# A nanobody against two helices of an HMA domain

A methionine sits on one helix of our target, its oily side chain flanked by a glutamate and an aspartate. The target is an HMA domain-containing protein from Desulfovibrionaceae, and the binding site runs from this acidic helix across a second helix and into the adjoining loop.

The target sequence is: MATLKVSGMKSPDCAATISNVVKTADGVEVVNVNYATGEVTYGPTECVDPEIIAEMIKDAGYEPEEN

The starting binder is a 122-residue nanobody: EVQLVESGGGVVQPGGSLRLSCAASGFPVRIAIMYWYRQAAGIERELIASIINESNIEYVDSVKGRFTISRDNSENTMYLQMNSLRAEDTGLYYCARLVFDANAPDGSYLYWGQGTLVTVSS

Co-folded model of the target and the binder:
């Protein structure tokens, strides 16, 4: 599992949208989104490029946070 | 701004081939859920191919084995390779992209291109 932090979630509907987006990434089977903290957890990650996940979230109108 | 521009349509004989292009701007095709639809005269627009991701590509039975969807990330373009064309494949071909939007009634909507005409005639 991997986690990234996302800003721009303004409602639980935003969390659902992000979950639906991330689920479409090749190799991702499980997604959890915490609306309160902005944390998005997804897995498995062995064949998943985290830059693609961030790009998907950005395309949906949300901001993945950098380290 | 999002745009989808189809091209590559034309007149071809039965058994022939065409490759349609769907040039995208405003989003990267490698992360998008995209579709090909077609519309014959007197028929509603029908889904013929979808690409969710590289491991999840679907075709309707009438085109399976003849049509192949693909993407070129460097050109930001989706393609539909159409082989063994038949008269019943004649129609206006559209690409579409699924847009996830928390404000949409069902959480998403389709964004459509303008269409490119394919005519299969002898």
């Amino acid at each position: 599992m991997a986690t990234l932090k996302v800003s721009g979630m303004k409602s639980p509907d935003c969390a659902a949208t992000i979950s639906n987006v991330v689920k479409t990434a090749d190799g991702v089977e499980v997604v959890n989104v915490n609306y309160a903290t902005g944390e998005v957890t997804y897995g498995p990650t062995e064949c998943v490029d985290p830059e693609i996940i961030a790009e998907m979230i950005k395309d949906a109108g949300y901001e993945p946070e950098e380290n | 701004e999002v745009q989808l521009v189809e091209s590559g349509g034309g007149v071809v004989q039965p058994g022939g081939s065409l490759r349609l292009s769907c040039a995208a701007s405003g989003f990267p095709v490698r992360i998008a859920i995209m579709y090909w639809y077609r519309q014959a005269a007197g028929i509603e627009r029908e889904l013929i191919a979808s690409i969710i991701n590289e491991s999840n590509i679907e075709y309707v039975d009438s085109v399976k084995g003849r049509f192949t969807i693909s993407r070129d990330n460097s050109e930001n373009t989706m393609y539909l390779q159409m082989n063994s064309l038949r008269a019943e494949d004649t129609g206006l071909y559209y690409c579409a992209r699924l847009v996830f939007d928390a404000n949409a009634p069902d959480g998403s909507y389709l964004y459509w291109g303008q269409g490119t005409l394919v005519t299969v005639s002898s």

Nothing here is measured: the structures are predictions, and every binding outcome is inferred from them. Numbering runs sequentially along each chain, without an antibody numbering scheme.

All three binding loops take part at the start. CDR1 lies against target I52, E55, M56 and D59 on the acidic helix and reaches T24 on the other. CDR2 meets target T24 and D26. CDR3 follows the second helix from target D13 to V21 and also pairs with D59. Each round alters the parent, meaning the best design so far.

## CDR1 and the acidic helix

Round 1 tries F27K, replacing a binder phenylalanine that only grazes target D59. Predicted affinity is far lower, and the parent stays. The variant has no reliable pose on the target. Since F27 makes so little contact, its ring may matter mainly for holding CDR1 in shape.

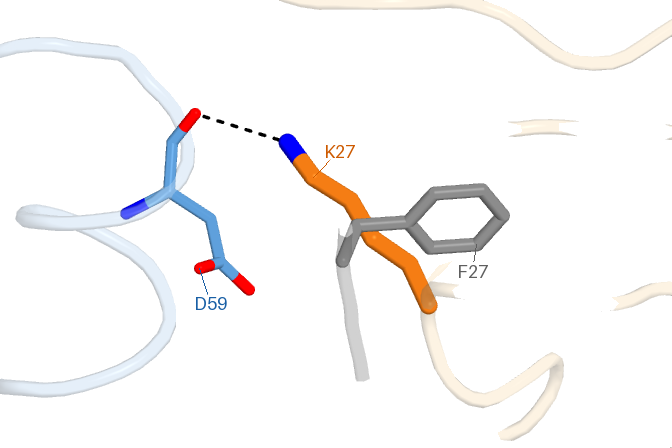
F27K near target D59, with the old side chain in gray, the new one in orange and target residues in blue. These views use one predicted model apiece and draw its polar contacts as dashes; only those that persist from model to model count as bonds in the text.

Next door, binder P28 rests against target E55, and round 2 makes the change P28R. Predicted affinity is higher, so this becomes the parent. The arginine still lies against E55, and binder I31 gains contact with target I52. A positive charge plausibly suits this acidic surface, although no new salt bridge appears.

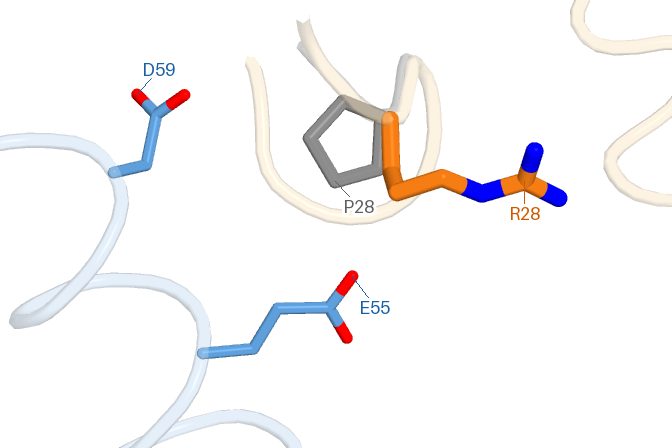
P28R beside target E55 and D59.

Round 3 reverses the charge beside target E55 with R28D. The result is a much lower predicted affinity, and R28 is kept. No convincing complex forms in the model, perhaps because the aspartate and E55 repel each other.

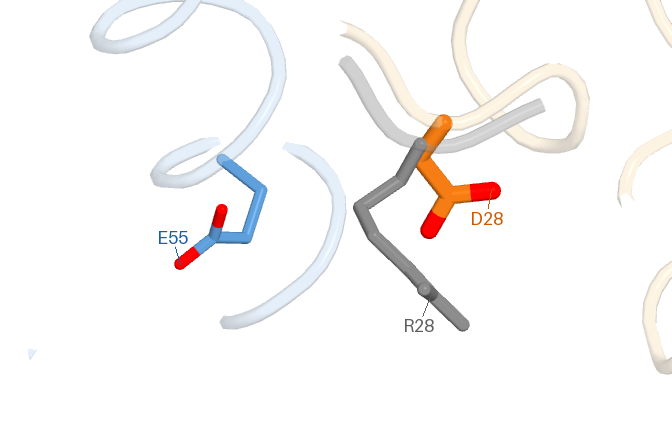
R28D beside target E55.

## CDR2 and the target loop

Binder E54 has only a glancing contact with target D26, and round 4 tries E54S. Predicted affinity is about the same, so the parent stands. The serine makes a backbone hydrogen bond to D26, while binder A102 loses touch with target C14. The gain and loss may offset each other.

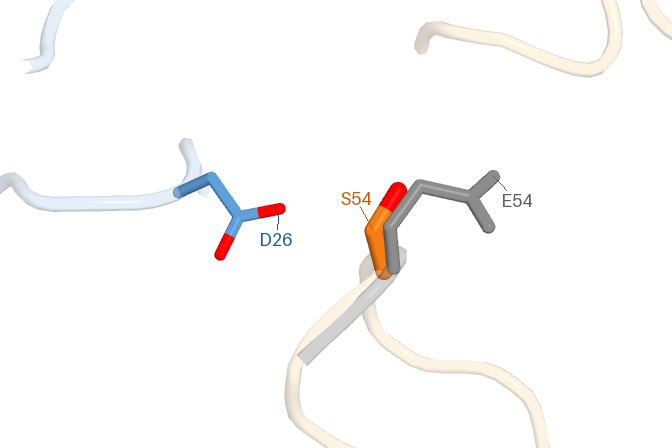
E54S next to target D26.

## CDR3 over N20 and V21

Round 5 turns to binder F100, whose ring covers target N20 and V21. With F100I, predicted affinity is lower, and the change is dropped. The binder can no longer be placed with confidence. Isoleucine is also hydrophobic, which suggests that the ring's reach or flat shape matters.

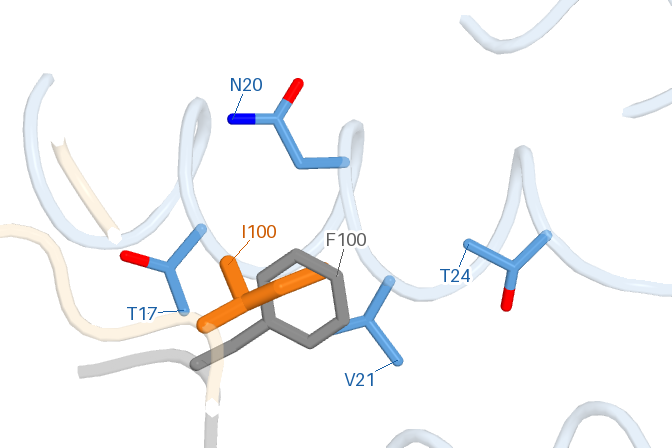
F100I among target T17, N20, V21 and T24.

In round 6, F100A cuts the same ring over N20 and V21 down to a methyl group. Predicted affinity comes out far lower, leaving the parent in place. Again the pose is uncertain, and alanine is probably too short to cover this stretch of helix.

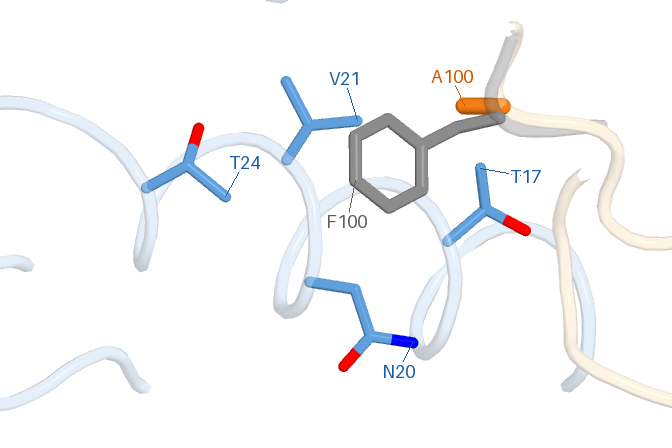
F100A laid onto the parent's pose, with target T17, N20, V21 and T24.

Round 7 combines binder changes I52L, N53Q and F100S. In the parent, binder I52 brushes target T24, N53 hydrogen-bonds to the T24 backbone and leans on target D26, and F100 covers N20 and V21. The trio has a far lower predicted affinity and is set aside. No dependable pose emerges. Losing the ring could be enough, given the previous two rounds, but the effects cannot be separated.

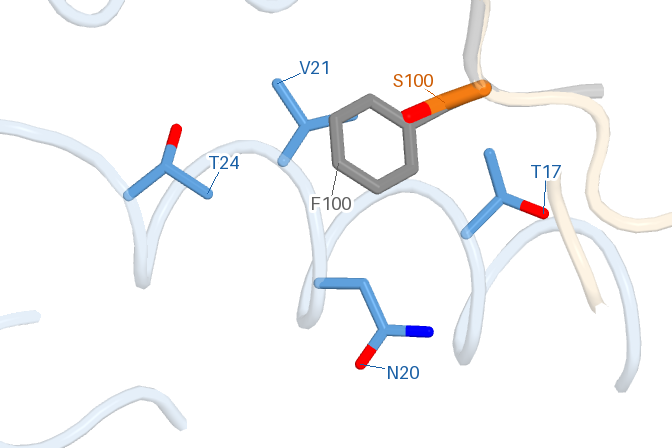
F100S laid onto the parent's pose, with target T17, N20, V21 and T24.

Round 8 makes R28P, E54K and F100Y together, replacing the arginine against target E55, the glutamate skimming D26 and the ring over N20 and V21. Predicted affinity is much lower, and none of the three is kept. There is no trustworthy pose to inspect. Restoring proline undoes the gain of round 2 and may contribute, but no single change can take the blame.

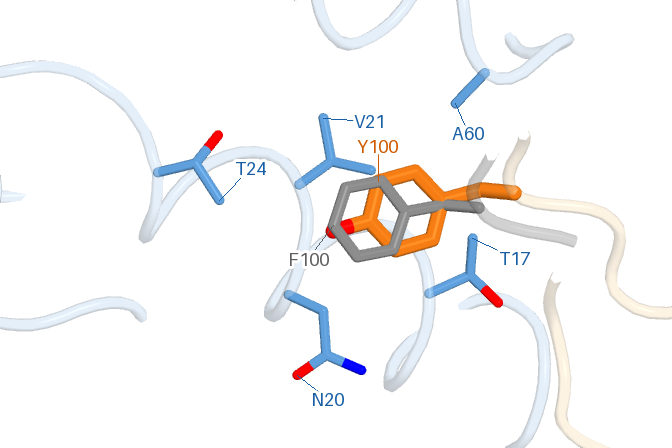
F100Y with target T17, N20, V21, T24 and A60.

Round 9 groups E58N, F100Y and D101S. Binder E58 has no consistent target contact, F100 lies over N20 and V21, and D101 just reaches target T17. Predicted affinity is higher, and all three changes enter the parent.

Y100 covers the same two residues, N58 still lacks a steady partner, and S101 remains at the fringe of T17. Binder I31 loses its contact with target I52. These contacts don't explain the gain, though removing two negative charges may help against an acidic site. Tyrosine is at least acceptable at position 100 in this combination.

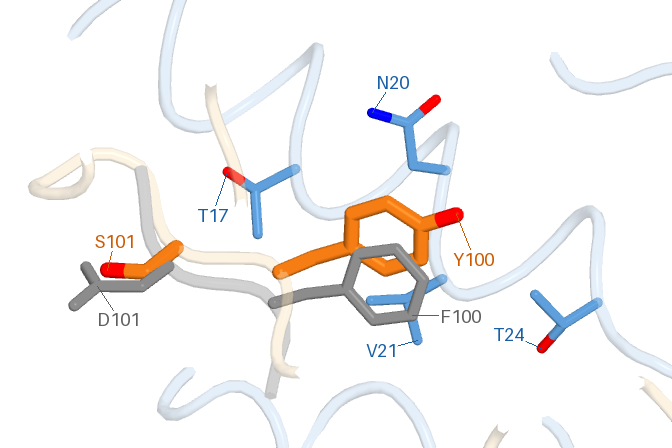
F100Y and D101S with target T17, N20, V21 and T24.

## Around D26 and D59

Round 10 tries E54R at the CDR2 position that skims target D26. Predicted affinity hardly moves, and the parent keeps E54. The arginine does form a salt bridge with D26. At the edge of an interface, such a pair may only repay the cost of shedding water and immobilizing a long side chain.

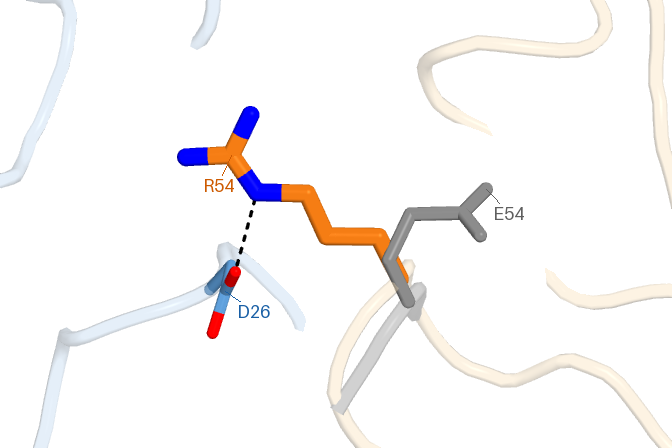
E54R next to target D26.

Binder I31 nestles against target E55, M56 and D59, the methionine and its flanking acids. Round 11 tests I31D, and predicted affinity is far lower. The isoleucine stays, as the variant finds no credible pose. Aspartate likely both removes hydrophobic contact with M56 and pushes a negative charge between two others.

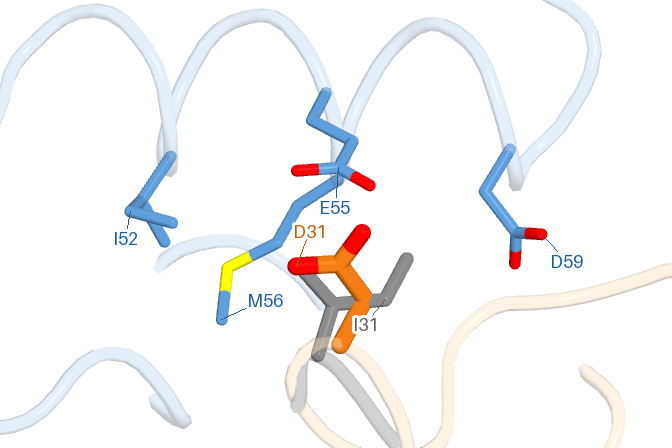
I31D laid onto the parent's pose, with target I52, E55, M56 and D59.

Round 12 makes R97K in CDR3, where the arginine forms a salt bridge with target D59. A much lower predicted affinity follows, so R97 remains. The binder's placement becomes uncertain even though the charge is preserved. Lysine may lack the reach, or the broad hydrogen-bonding tip, that this pairing needs.

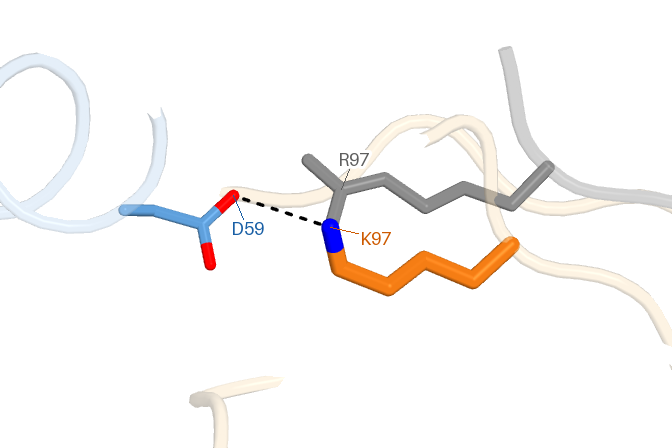
R97K near target D59.

## Along the helix from D13 to T24

Binder A102 sits against target D13 and C14 and makes a backbone hydrogen bond to T17. Round 13 enlarges it with A102L. Predicted affinity is lower, and the parent is unchanged. Leucine keeps D13 but loses C14 and the hydrogen bond, while binder I52 settles against target T24 and Y100 against T17. The extra bulk may nudge the loop out of its preferred fit.

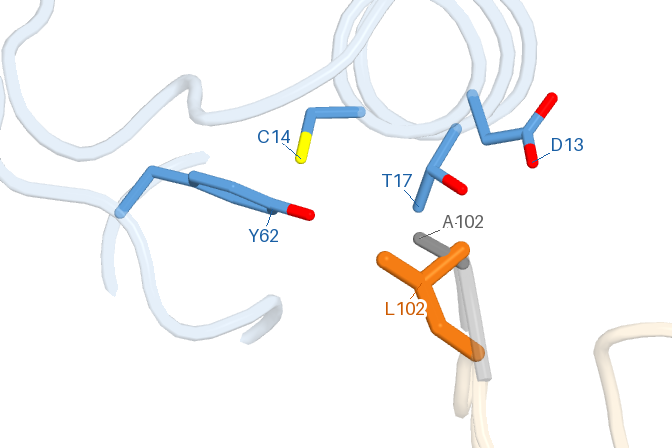
A102L with target D13, C14, T17 and Y62.

Round 14 shortens a CDR1 side chain that rests on target T24, using I33V. This gives a higher predicted affinity and a new parent. Valine keeps the T24 contact, and binder I52 now presses on T24 too. Removing one carbon may let the surfaces sit closer, although the I52 contact alone is no guarantee, since it also appears in round 13.

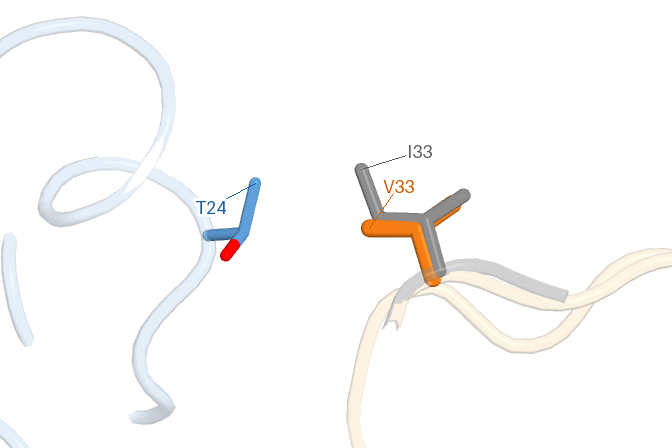
I33V against target T24.

In round 15, A102Y replaces the alanine that meets target D13 and C14 and hydrogen-bonds through its backbone to T17. Predicted affinity ends up lower, so alanine is retained. Tyrosine preserves all those contacts, which therefore don't explain the loss. Together with the leucine result, it suggests that this position prefers a small side chain.

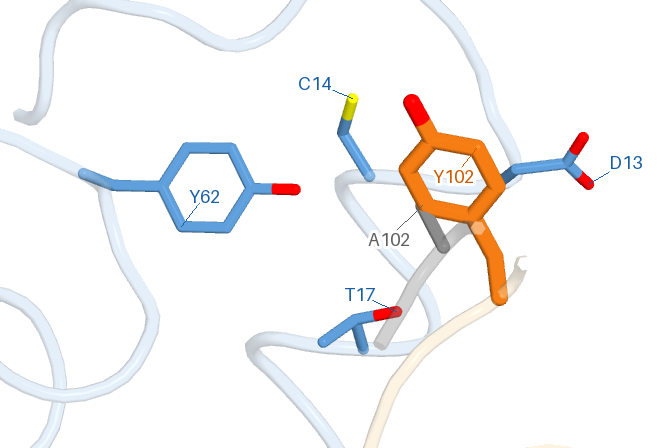
A102Y with target D13, C14, T17 and Y62.

Round 16 tries S101R, where the binder's serine lightly touches target T17. The variant has lower predicted affinity and is not carried forward. Its arginine hydrogen-bonds to the backbone of target D59 and lies against A60, while binder R28 gains a salt bridge with E55. The added contacts don't account for the outcome, and pinning down a flexible arginine may cost more than they return.

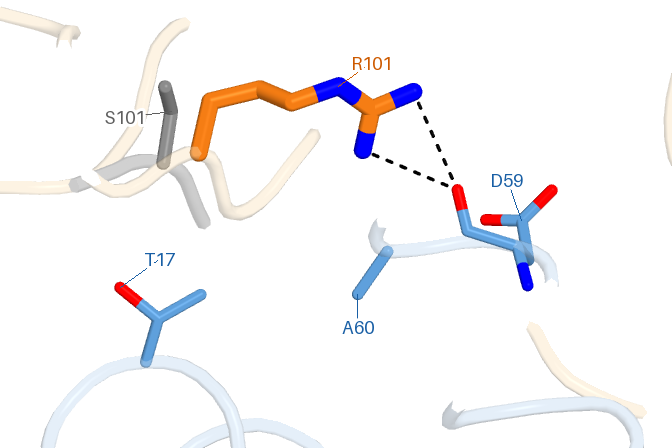
S101R with target T17, D59 and A60.

## CDR1 beside E55

Binder R30 lies against target I52 and forms a salt bridge with E55. Round 17 makes R30L. Predicted affinity is essentially unchanged, and the parent keeps its arginine. Leucine holds the contact with target I52, and binder R28 takes over the bridge to E55, which may be why the swap is tolerated.

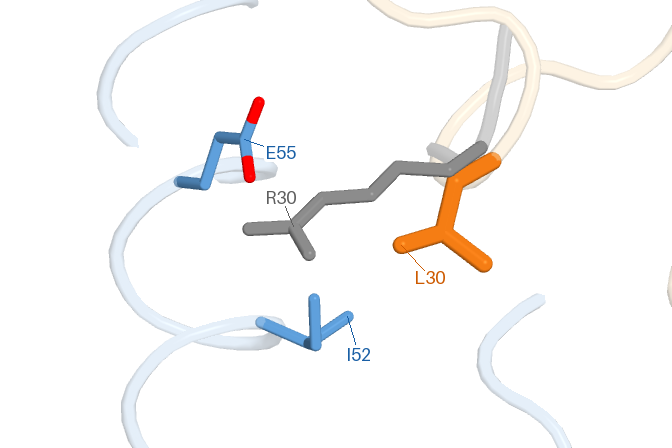
R30L beside target I52 and E55.

## The whole interface

The best design overall is the parent from round 14: EVQLVESGGGVVQPGGSLRLSCAASGFRVRIAVMYWYRQAAGIERELIASIINESNINYVDSVKGRFTISRDNSENTMYLQMNSLRAEDTGLYYCARLVYSANAPDGSYLYWGQGTLVTVSS

It carries P28R, I33V, E58N, F100Y and D101S. Its predicted affinity is far higher than that of the start, and its interface is modelled with moderate confidence.

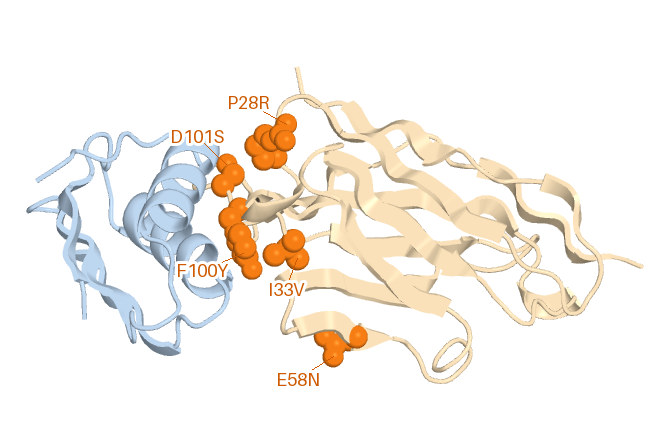
The final complex, with the target in pale blue, the binder in pale orange and side chains that differ from the start as orange spheres.

On the target's acidic helix, the predictions favor a hydrophobic binder residue, I31, against M56, with arginines nearby. R97 pairs with target D59, and lysine is a poor substitute. R30 pairs with target E55, though leucine serves about as well when R28 is present. Arginine is the preferred residue of those tried at binder position 28, even though it is not among the final model's main contacts. Avoid aspartate at 28 or 31, and keep F27 rather than placing a lysine there.

Along the other helix, the predictions favor an aromatic ring at binder position 100 over target N20 and V21, a small alanine at 102 beside D13 and C14, and valine over isoleucine at 33 against T24. Avoid losing that ring, adding bulk at 102 or putting arginine at 101. In CDR2, binder I52 rests on target T24, while N53 and S55 supply hydrogen bonds to the T24 backbone and D26, though none of these is tested alone. Position 54 accepts serine or arginine, but even a new salt bridge there brings no clear gain in predicted affinity.